# Substitutions in a minibinder against a Bacillaceae homeodomain-like protein

The binder covers two neighbouring surfaces of its target, a homeodomain-like domain-containing protein from Bacillaceae. One is a helix with the loop leading into it, and the other is an extended segment at the end of the chain, rich in hydrophobic side chains.

Target sequence: MDESMRHDIALFRYGLIAPLVNGQVEPKTYLKEVSERVHHVPHQGDKRIAAKTILDWCTRYKKGGFDALKPKRRSDRGHSRRLSPDDEDHILALRKEHPTMPVTVFYEHLIEQGEIPENHTSYFTIYRLLKKHNLVGKEGVSQDFVGTFLVR

Starting binder, 82 residues: GSSEVEIKRASLWIEDGKYMLALRVLDEGRKRLEPYPLEEEDYKELIRLFLEYMESGGKDEEVKKKIEKILERLMKEKEENQ

Backbone model:
């Protein structure tokens, strides 16, 4: 499964969970309606999706953002490089300068600034570090949206 | 603006009473757009359109075009103010 197909599936999954994670719907009613419907899943055909599966996707999204909604590759079981205590302290200090910034934006900021190696430190590693120190931020104060938008 | 930009993610949040936007592009070799504040009206409209677009599973082309128009205007305004 290539990256484009993984992205399409993740976008579909986000479309199902967005009303739940954004607090726009009553969960029991929404889950019943969605799980009883047949969905055309990109690259996988028509299927029903259990409420438990949708809730699992919500949990994954809250922990790991959009990338966590992608179907796993066989090689995704590799470990990220461990951060040194000094690196962790530096990242925590940088985070405290932007306490409400979405962790997804903060992670990419760290990579862009060269504070972490792109291929050695995963988003999940940074998320867990911030969560351990209560620096993830409040739910409902930020929104992440995905797609492909062309702008000139 | 001489080149077309492909935006893969938009993040919107509130920081110190400001409505913030950050755009992430596909081409990491290009300069990423810095986070910057929006007017409240633009923030709320983008949230509404993005939610509508995501609820469609990325299928609503009219909403997509509305999003692209707003993002294009905002990017041009940011360039003019630098």

The binder's first two strands and their connecting loop make backbone hydrogen bonds along target V141 to V151, while its helices lie against target F145 and F149. Its sheet also meets target V105, E108 and E112. All structures here are computer models, and every outcome is a prediction drawn from them rather than a measurement. Substitutions always refer to the binder.

## L12H/R24S

Q: What does L12H/R24S do to the starting design?

A: It comes out far behind in the prediction. Binder L12 originally rests against target F145, and binder R24 forms a salt bridge with target E108. The variant cannot be placed reliably, so lost hydrophobic packing and lost charge pairing are both only possible explanations.

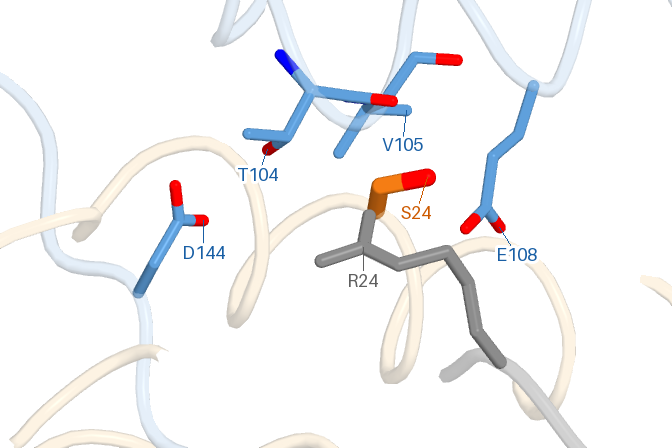
R24S overlaid on the earlier pose near target E108 and D144, with the old side chain gray, the new one orange and target residues blue. The close-ups each come from a single predicted structure, whose polar contacts are dashed; the text follows the consensus of the predictions, so the two can differ.

## S11A

Q: How does S11A, in the second strand, fare?

A: This design falls far behind the start in the prediction. Binder S11 hydrogen-bonds to target D144, and alanine lacks the hydroxyl to do so. No dependable pose emerges, which suggests that this small polar contact helps to position the strand.

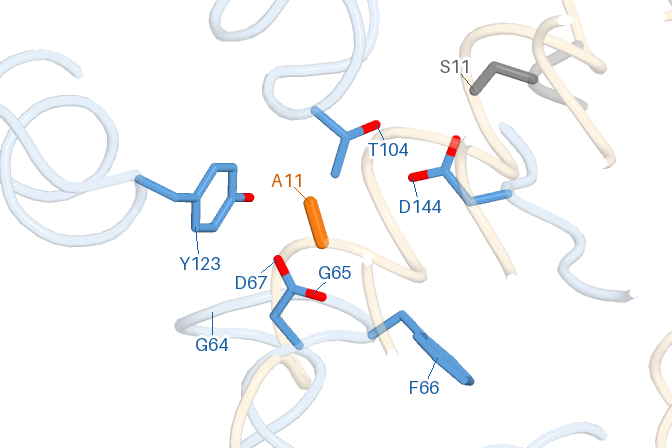
S11A overlaid on the earlier pose, with target D67, T104 and D144.

## F50L

Q: What happens with F50L in the first helix?

A: The prediction is about level, and the starting design stays. Leucine touches target F145 and F149 just as phenylalanine does, so an aromatic ring seems unnecessary here. Contacts gained elsewhere bring no clear advantage.

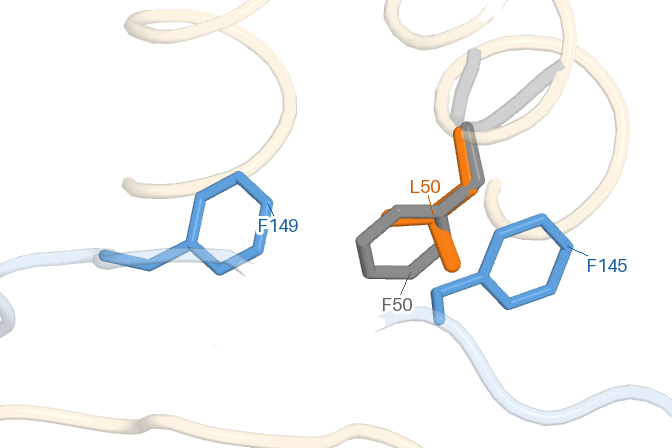
F50L beside target F145 and F149, with the old binder overlaid on the new pose.

## A10P

Q: What follows from A10P, in the loop between the first two strands?

A: The design comes out ahead in the prediction and becomes the best design so far. Proline keeps alanine's backbone hydrogen bond with target F145 and adds packing against target F149. Its ring may also steady the loop, though hydrogen bonds to target G147 and T148 are lost elsewhere.

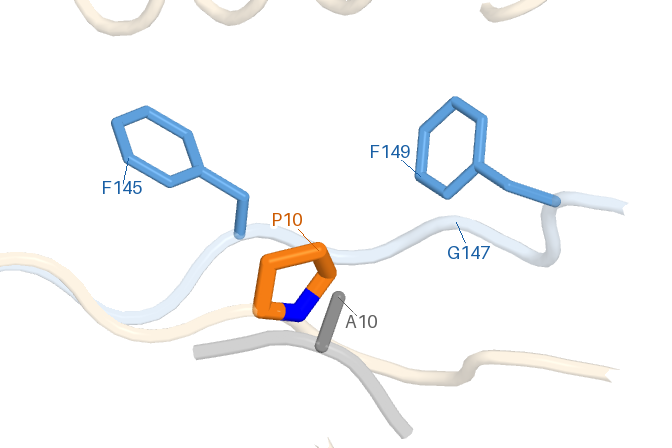
A10P with target F145, G147 and F149.

## R24Y/I47T

Q: With A10P carried forward, how does R24Y/I47T compare?

A: It lands far behind in the prediction. Before the change, binder R24 pairs with target E108 and D144, and binder I47 touches target F145. Tyrosine removes the charge and threonine offers less hydrophobic surface. Either could matter, but the variant has no trustworthy pose to inspect.

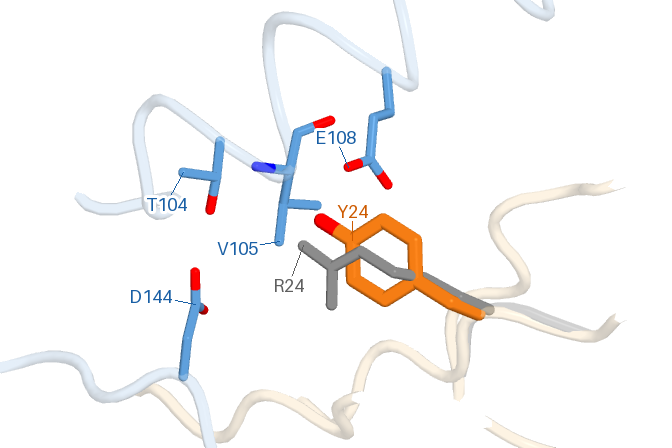
R24Y overlaid on the earlier pose near target E108 and D144.

## W13V/E15T

Q: Where does W13V/E15T, both in the second strand, leave the design?

A: Behind, in the prediction. Valine keeps tryptophan's contacts with target P102 and S142 but no longer reaches M101 or V105. Threonine touches target T100 and gives up glutamate's hydrogen bond to H98. Both shorter side chains may fit this patch less well.

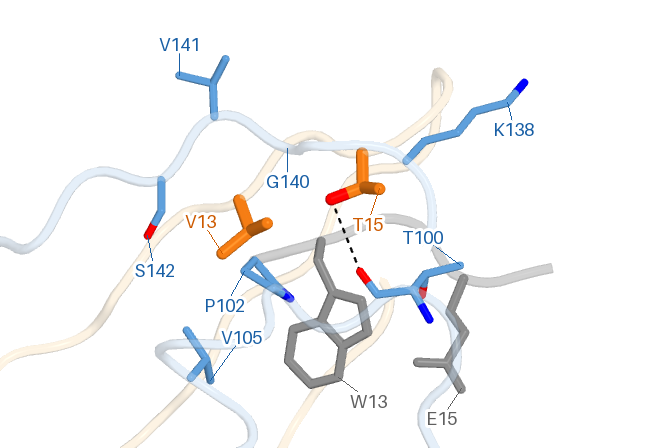
W13V/E15T with target T100, P102, V105 and S142.

## I7E/K8N

Q: What is the effect of I7E/K8N in the first strand?

A: The prediction puts it far behind. Binder I7 pairs its backbone with target F149 and leans on V151, while binder K8 lies against target T148. The variant's placement is uncertain. A charge beside these hydrophobic residues may be costly, although K8N could contribute too.

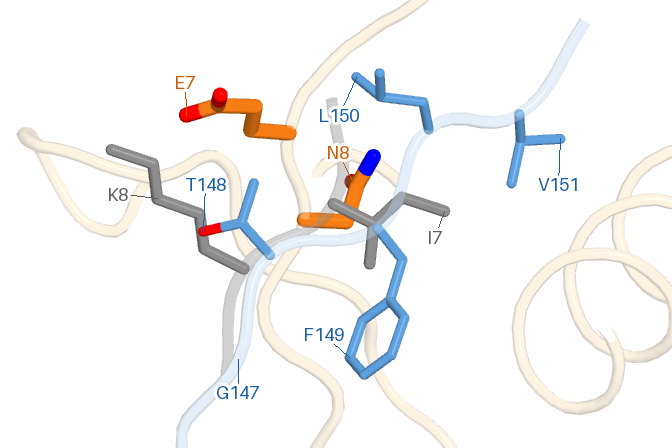
I7E/K8N overlaid on the earlier pose along target G147 to V151.

## E15T/I47F

Q: How does the pair E15T/I47F do?

A: It comes out behind in the prediction. Binder E15 hydrogen-bonds to target H98 and binder I47 meets target F145, but the new contacts cannot be modelled with confidence. Threonine may be too short, or phenylalanine too bulky.

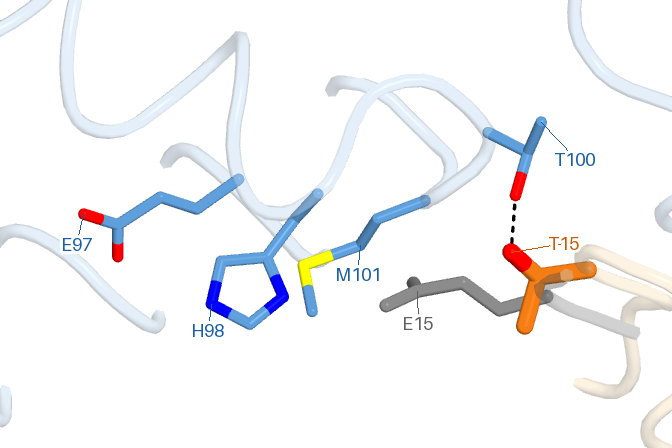
E15T with target E97, H98, T100 and M101.

## I14S

Q: What does I14S change in the second strand?

A: The design drops behind in the prediction. Binder I14 hydrogen-bonds to target T100 through its backbone, which serine could also do, so that contact does not explain the result. No reliable pose is found, perhaps because serine supports a strand less well than isoleucine.

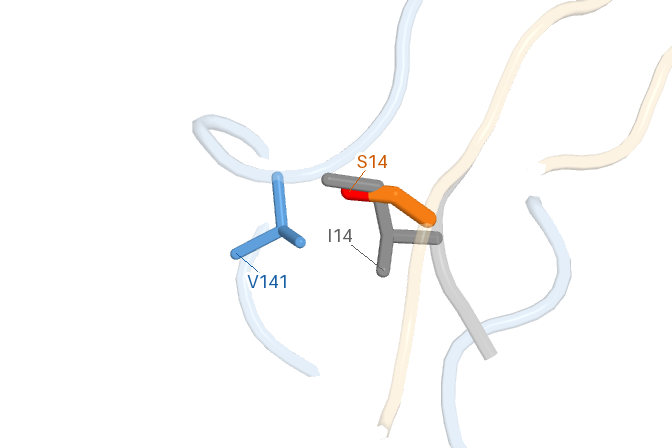
I14S overlaid on the earlier pose beside target V141.

## F50L/L51N

Q: What happens when the first helix takes F50L/L51N?

A: The pair comes out ahead in the prediction and is carried forward with A10P. Binder position 50 still touches target F145 and F149, and position 51 still touches F145, so the local contacts do not explain the gain. Elsewhere, binder R9 gains a salt bridge with target D67 but also nears the like-charged K70. The level result for F50L alone hints at a role for L51N, though that comparison lacks A10P.

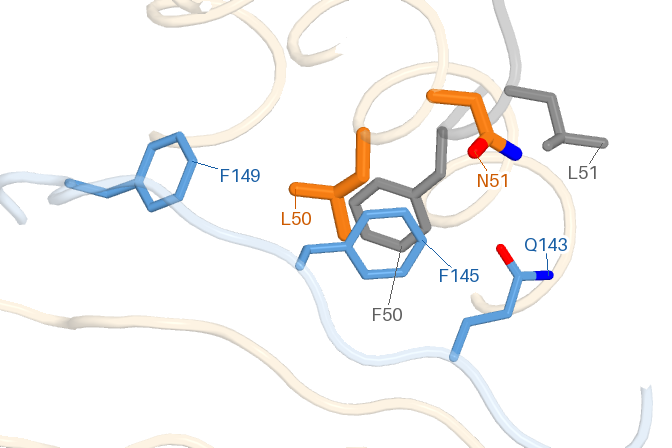
F50L/L51N with target Q143, F145 and F149.

## E6D/L33P

Q: How does E6D/L33P, in the first and fourth strands, compare?

A: It finishes far behind in the prediction. Binder E6 lies against target T148 and L150, whereas D6 pairs its backbone with target V151, and the first strand shifts register. Proline loses leucine's contacts with target E108 and H109 and its backbone hydrogen bond to E112. Either disruption could be responsible.

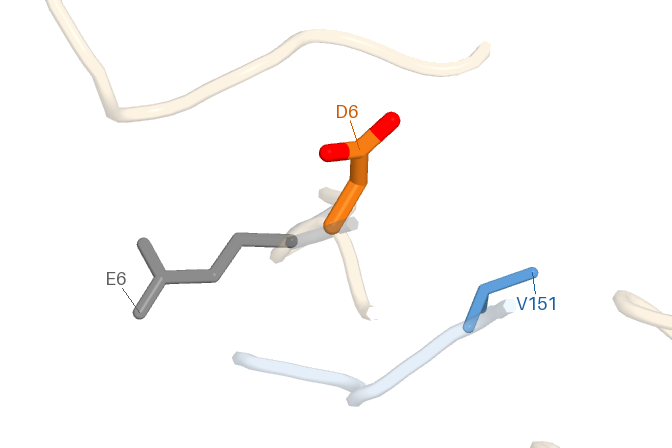
E6D beside target V151, with the old binder overlaid on the new pose.

## L33H/K76Y

Q: What comes of L33H/K76Y, in the fourth strand and second helix?

A: The prediction places it behind. Histidine keeps none of leucine's contacts with target E108, H109 and E112. Binder K76 only grazes target R152, and tyrosine finds no lasting partner. New salt bridges from binder R32 to target E108 and E112 apparently do not compensate.

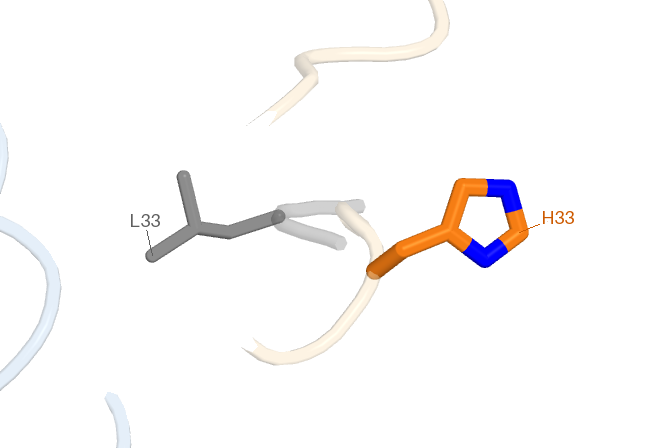
L33H with the old binder overlaid on the new pose and no target residue close enough to draw.

## V5W/M54E

Q: Does V5W/M54E, in the first strand and first helix, alter the outcome?

A: It comes out about even in the prediction and is not kept. Tryptophan retains the backbone pairing with target V151 and adds packing on V151 and R152. Glutamate trades methionine's contact with target Y14 for a hydrogen bond to the backbone of V146. Binder R9 loses its salt bridge with target D67, so gains and losses may cancel.

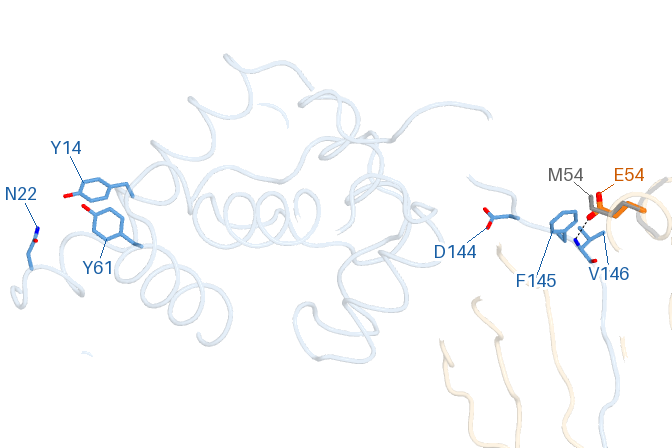
M54E with target Y14, F145 and V146.

## E4D/A22G

Q: How does the design respond to E4D/A22G?

A: It ends up behind in the prediction. Binder E4, just before the first strand, rests on target R152, which aspartate only brushes. In the third strand, glycine removes alanine's contact with target V105 and may loosen the sheet. The two effects cannot be separated.

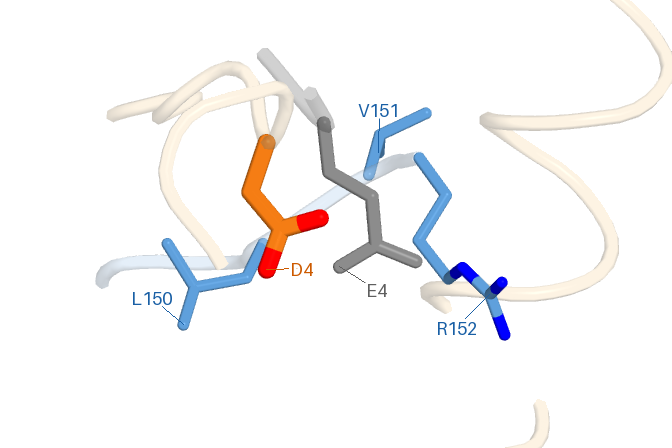
E4D with target L150, V151 and R152.

## E15T/A22I

Q: What about E15T/A22I?

A: This pair comes out far behind in the prediction. Binder E15 meets target H98 and binder A22 meets target V105 beforehand, but the variant has no convincing pose. Isoleucine may crowd a space that fits alanine, and threonine may again miss the histidine.

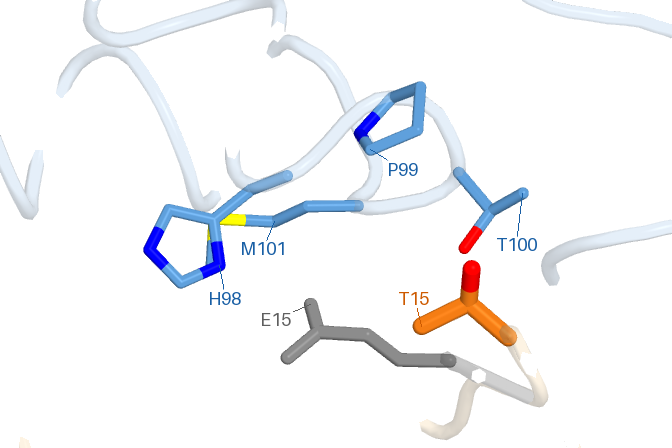
E15T overlaid on the earlier pose near target H98 and T100.

## P35F/M54E

Q: Where does P35F/M54E stand against the best design so far?

A: It comes out ahead in the prediction, and both substitutions are kept. Binder P35, in the fourth strand, has no stable target contact, whereas phenylalanine reaches target M101, V105 and H109. Glutamate again exchanges target Y14 for a hydrogen bond to the V146 backbone. The added aromatic packing plausibly helps, but P35F is not tested alone.

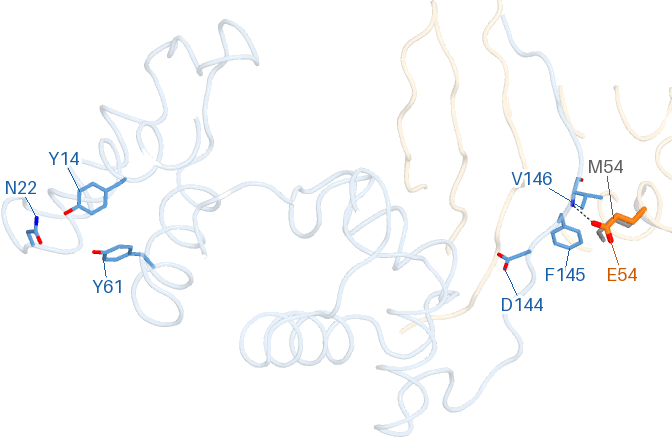
M54E among target Y14, D144, F145 and V146.

## E6L/R24K

Q: On this new background, what does E6L/R24K do?

A: The design falls far behind in the prediction. Leucine touches target T148 and L150 as glutamate does, but lysine scarcely reaches target E108 and loses arginine's salt bridge. Positive charge alone may be insufficient there. Binder I7 also loses contact with target V151, so E6L may share the responsibility.

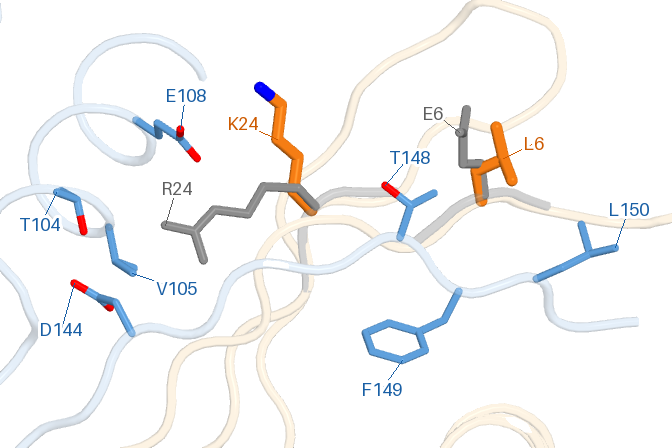
E6L/R24K with target E108, D144, T148 and L150.

## I7T/R24I

Q: How does I7T/R24I fare?

A: The prediction has it behind. Threonine keeps the backbone pairing with target F149 and adds a hydrogen bond there, but loses isoleucine's packing on F149 and V151. Binder I24 cannot form the salt bridge with target E108. Binder K31 picks one up, apparently without making good these losses.

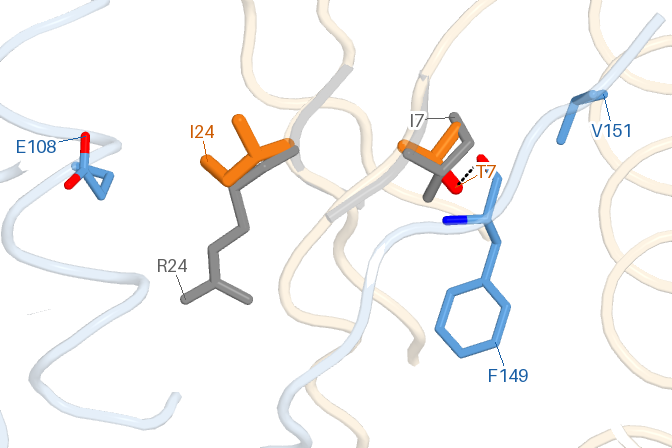
I7T/R24I with target E108, F149 and V151, the old binder overlaid on the new pose.

## E54I

Q: What is the result of E54I in the first helix?

A: It comes out behind in the prediction. Isoleucine still touches target F145 but loses both the packing and the hydrogen bond that glutamate makes with V146. Binder N51 also loses contact with target F145. This suggests that reach and hydrogen bonding suit the position better than branched hydrophobic bulk.

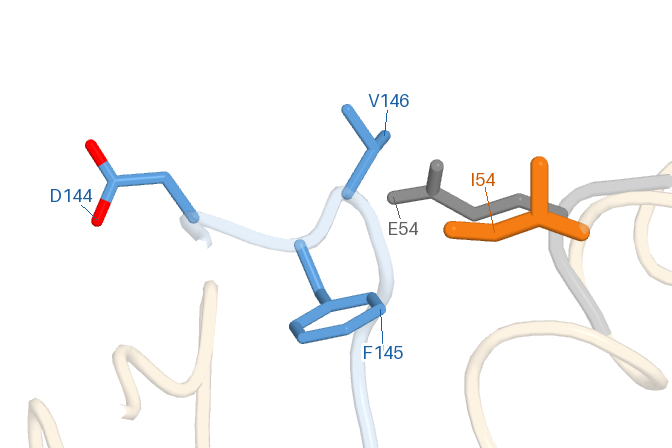
E54I with target D144, F145 and V146.

## The resulting design and what the target asks for

The best design overall carries A10P/P35F/F50L/L51N/M54E. It comes out far ahead of the start in the prediction, with a confidently modelled interface.

Final sequence: GSSEVEIKRPSLWIEDGKYMLALRVLDEGRKRLEFYPLEEEDYKELIRLLNEYEESGGKDEEVKKKIEKILERLMKEKEENQ

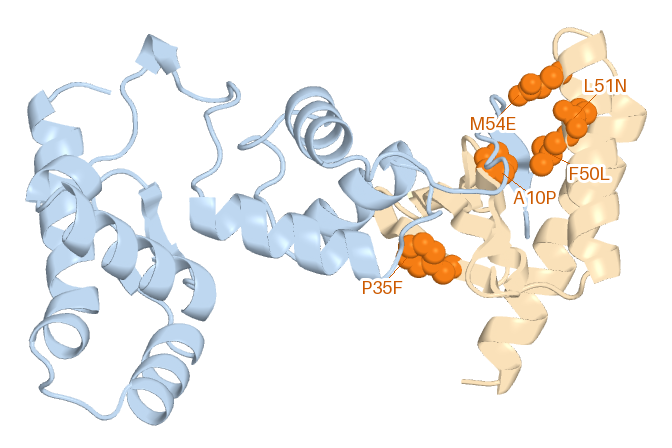
The whole final complex, with the target pale blue, the binder pale orange and the side chains of A10P/P35F/F50L/L51N/M54E as orange spheres.

The predictions favor a binder that pairs its backbone, in register, with target Q143 to V151 and surrounds F145, F149 and V151 with hydrophobic side chains such as binder I7, P10, L12 and I47. Leucine or phenylalanine serves at binder position 50, and position 51 accepts asparagine. Polar groups are favored where they have a partner: binder S11 with target D144, and binder E54 with the backbone of target V146.

Against the target's helix and loop, the favored design offers aromatic W13 and F35, small A22 and hydrophobic L33, with E15 reaching target H98 and R24 reaching target E108. These preferences rest on paired substitutions and are less certain individually. The predictions argue against removing the hydroxyl at binder position 11, putting serine at 14 or isoleucine at 54, and, more tentatively, against replacing R24, shortening E15, making position 7 or 12 polar, or placing proline at 33.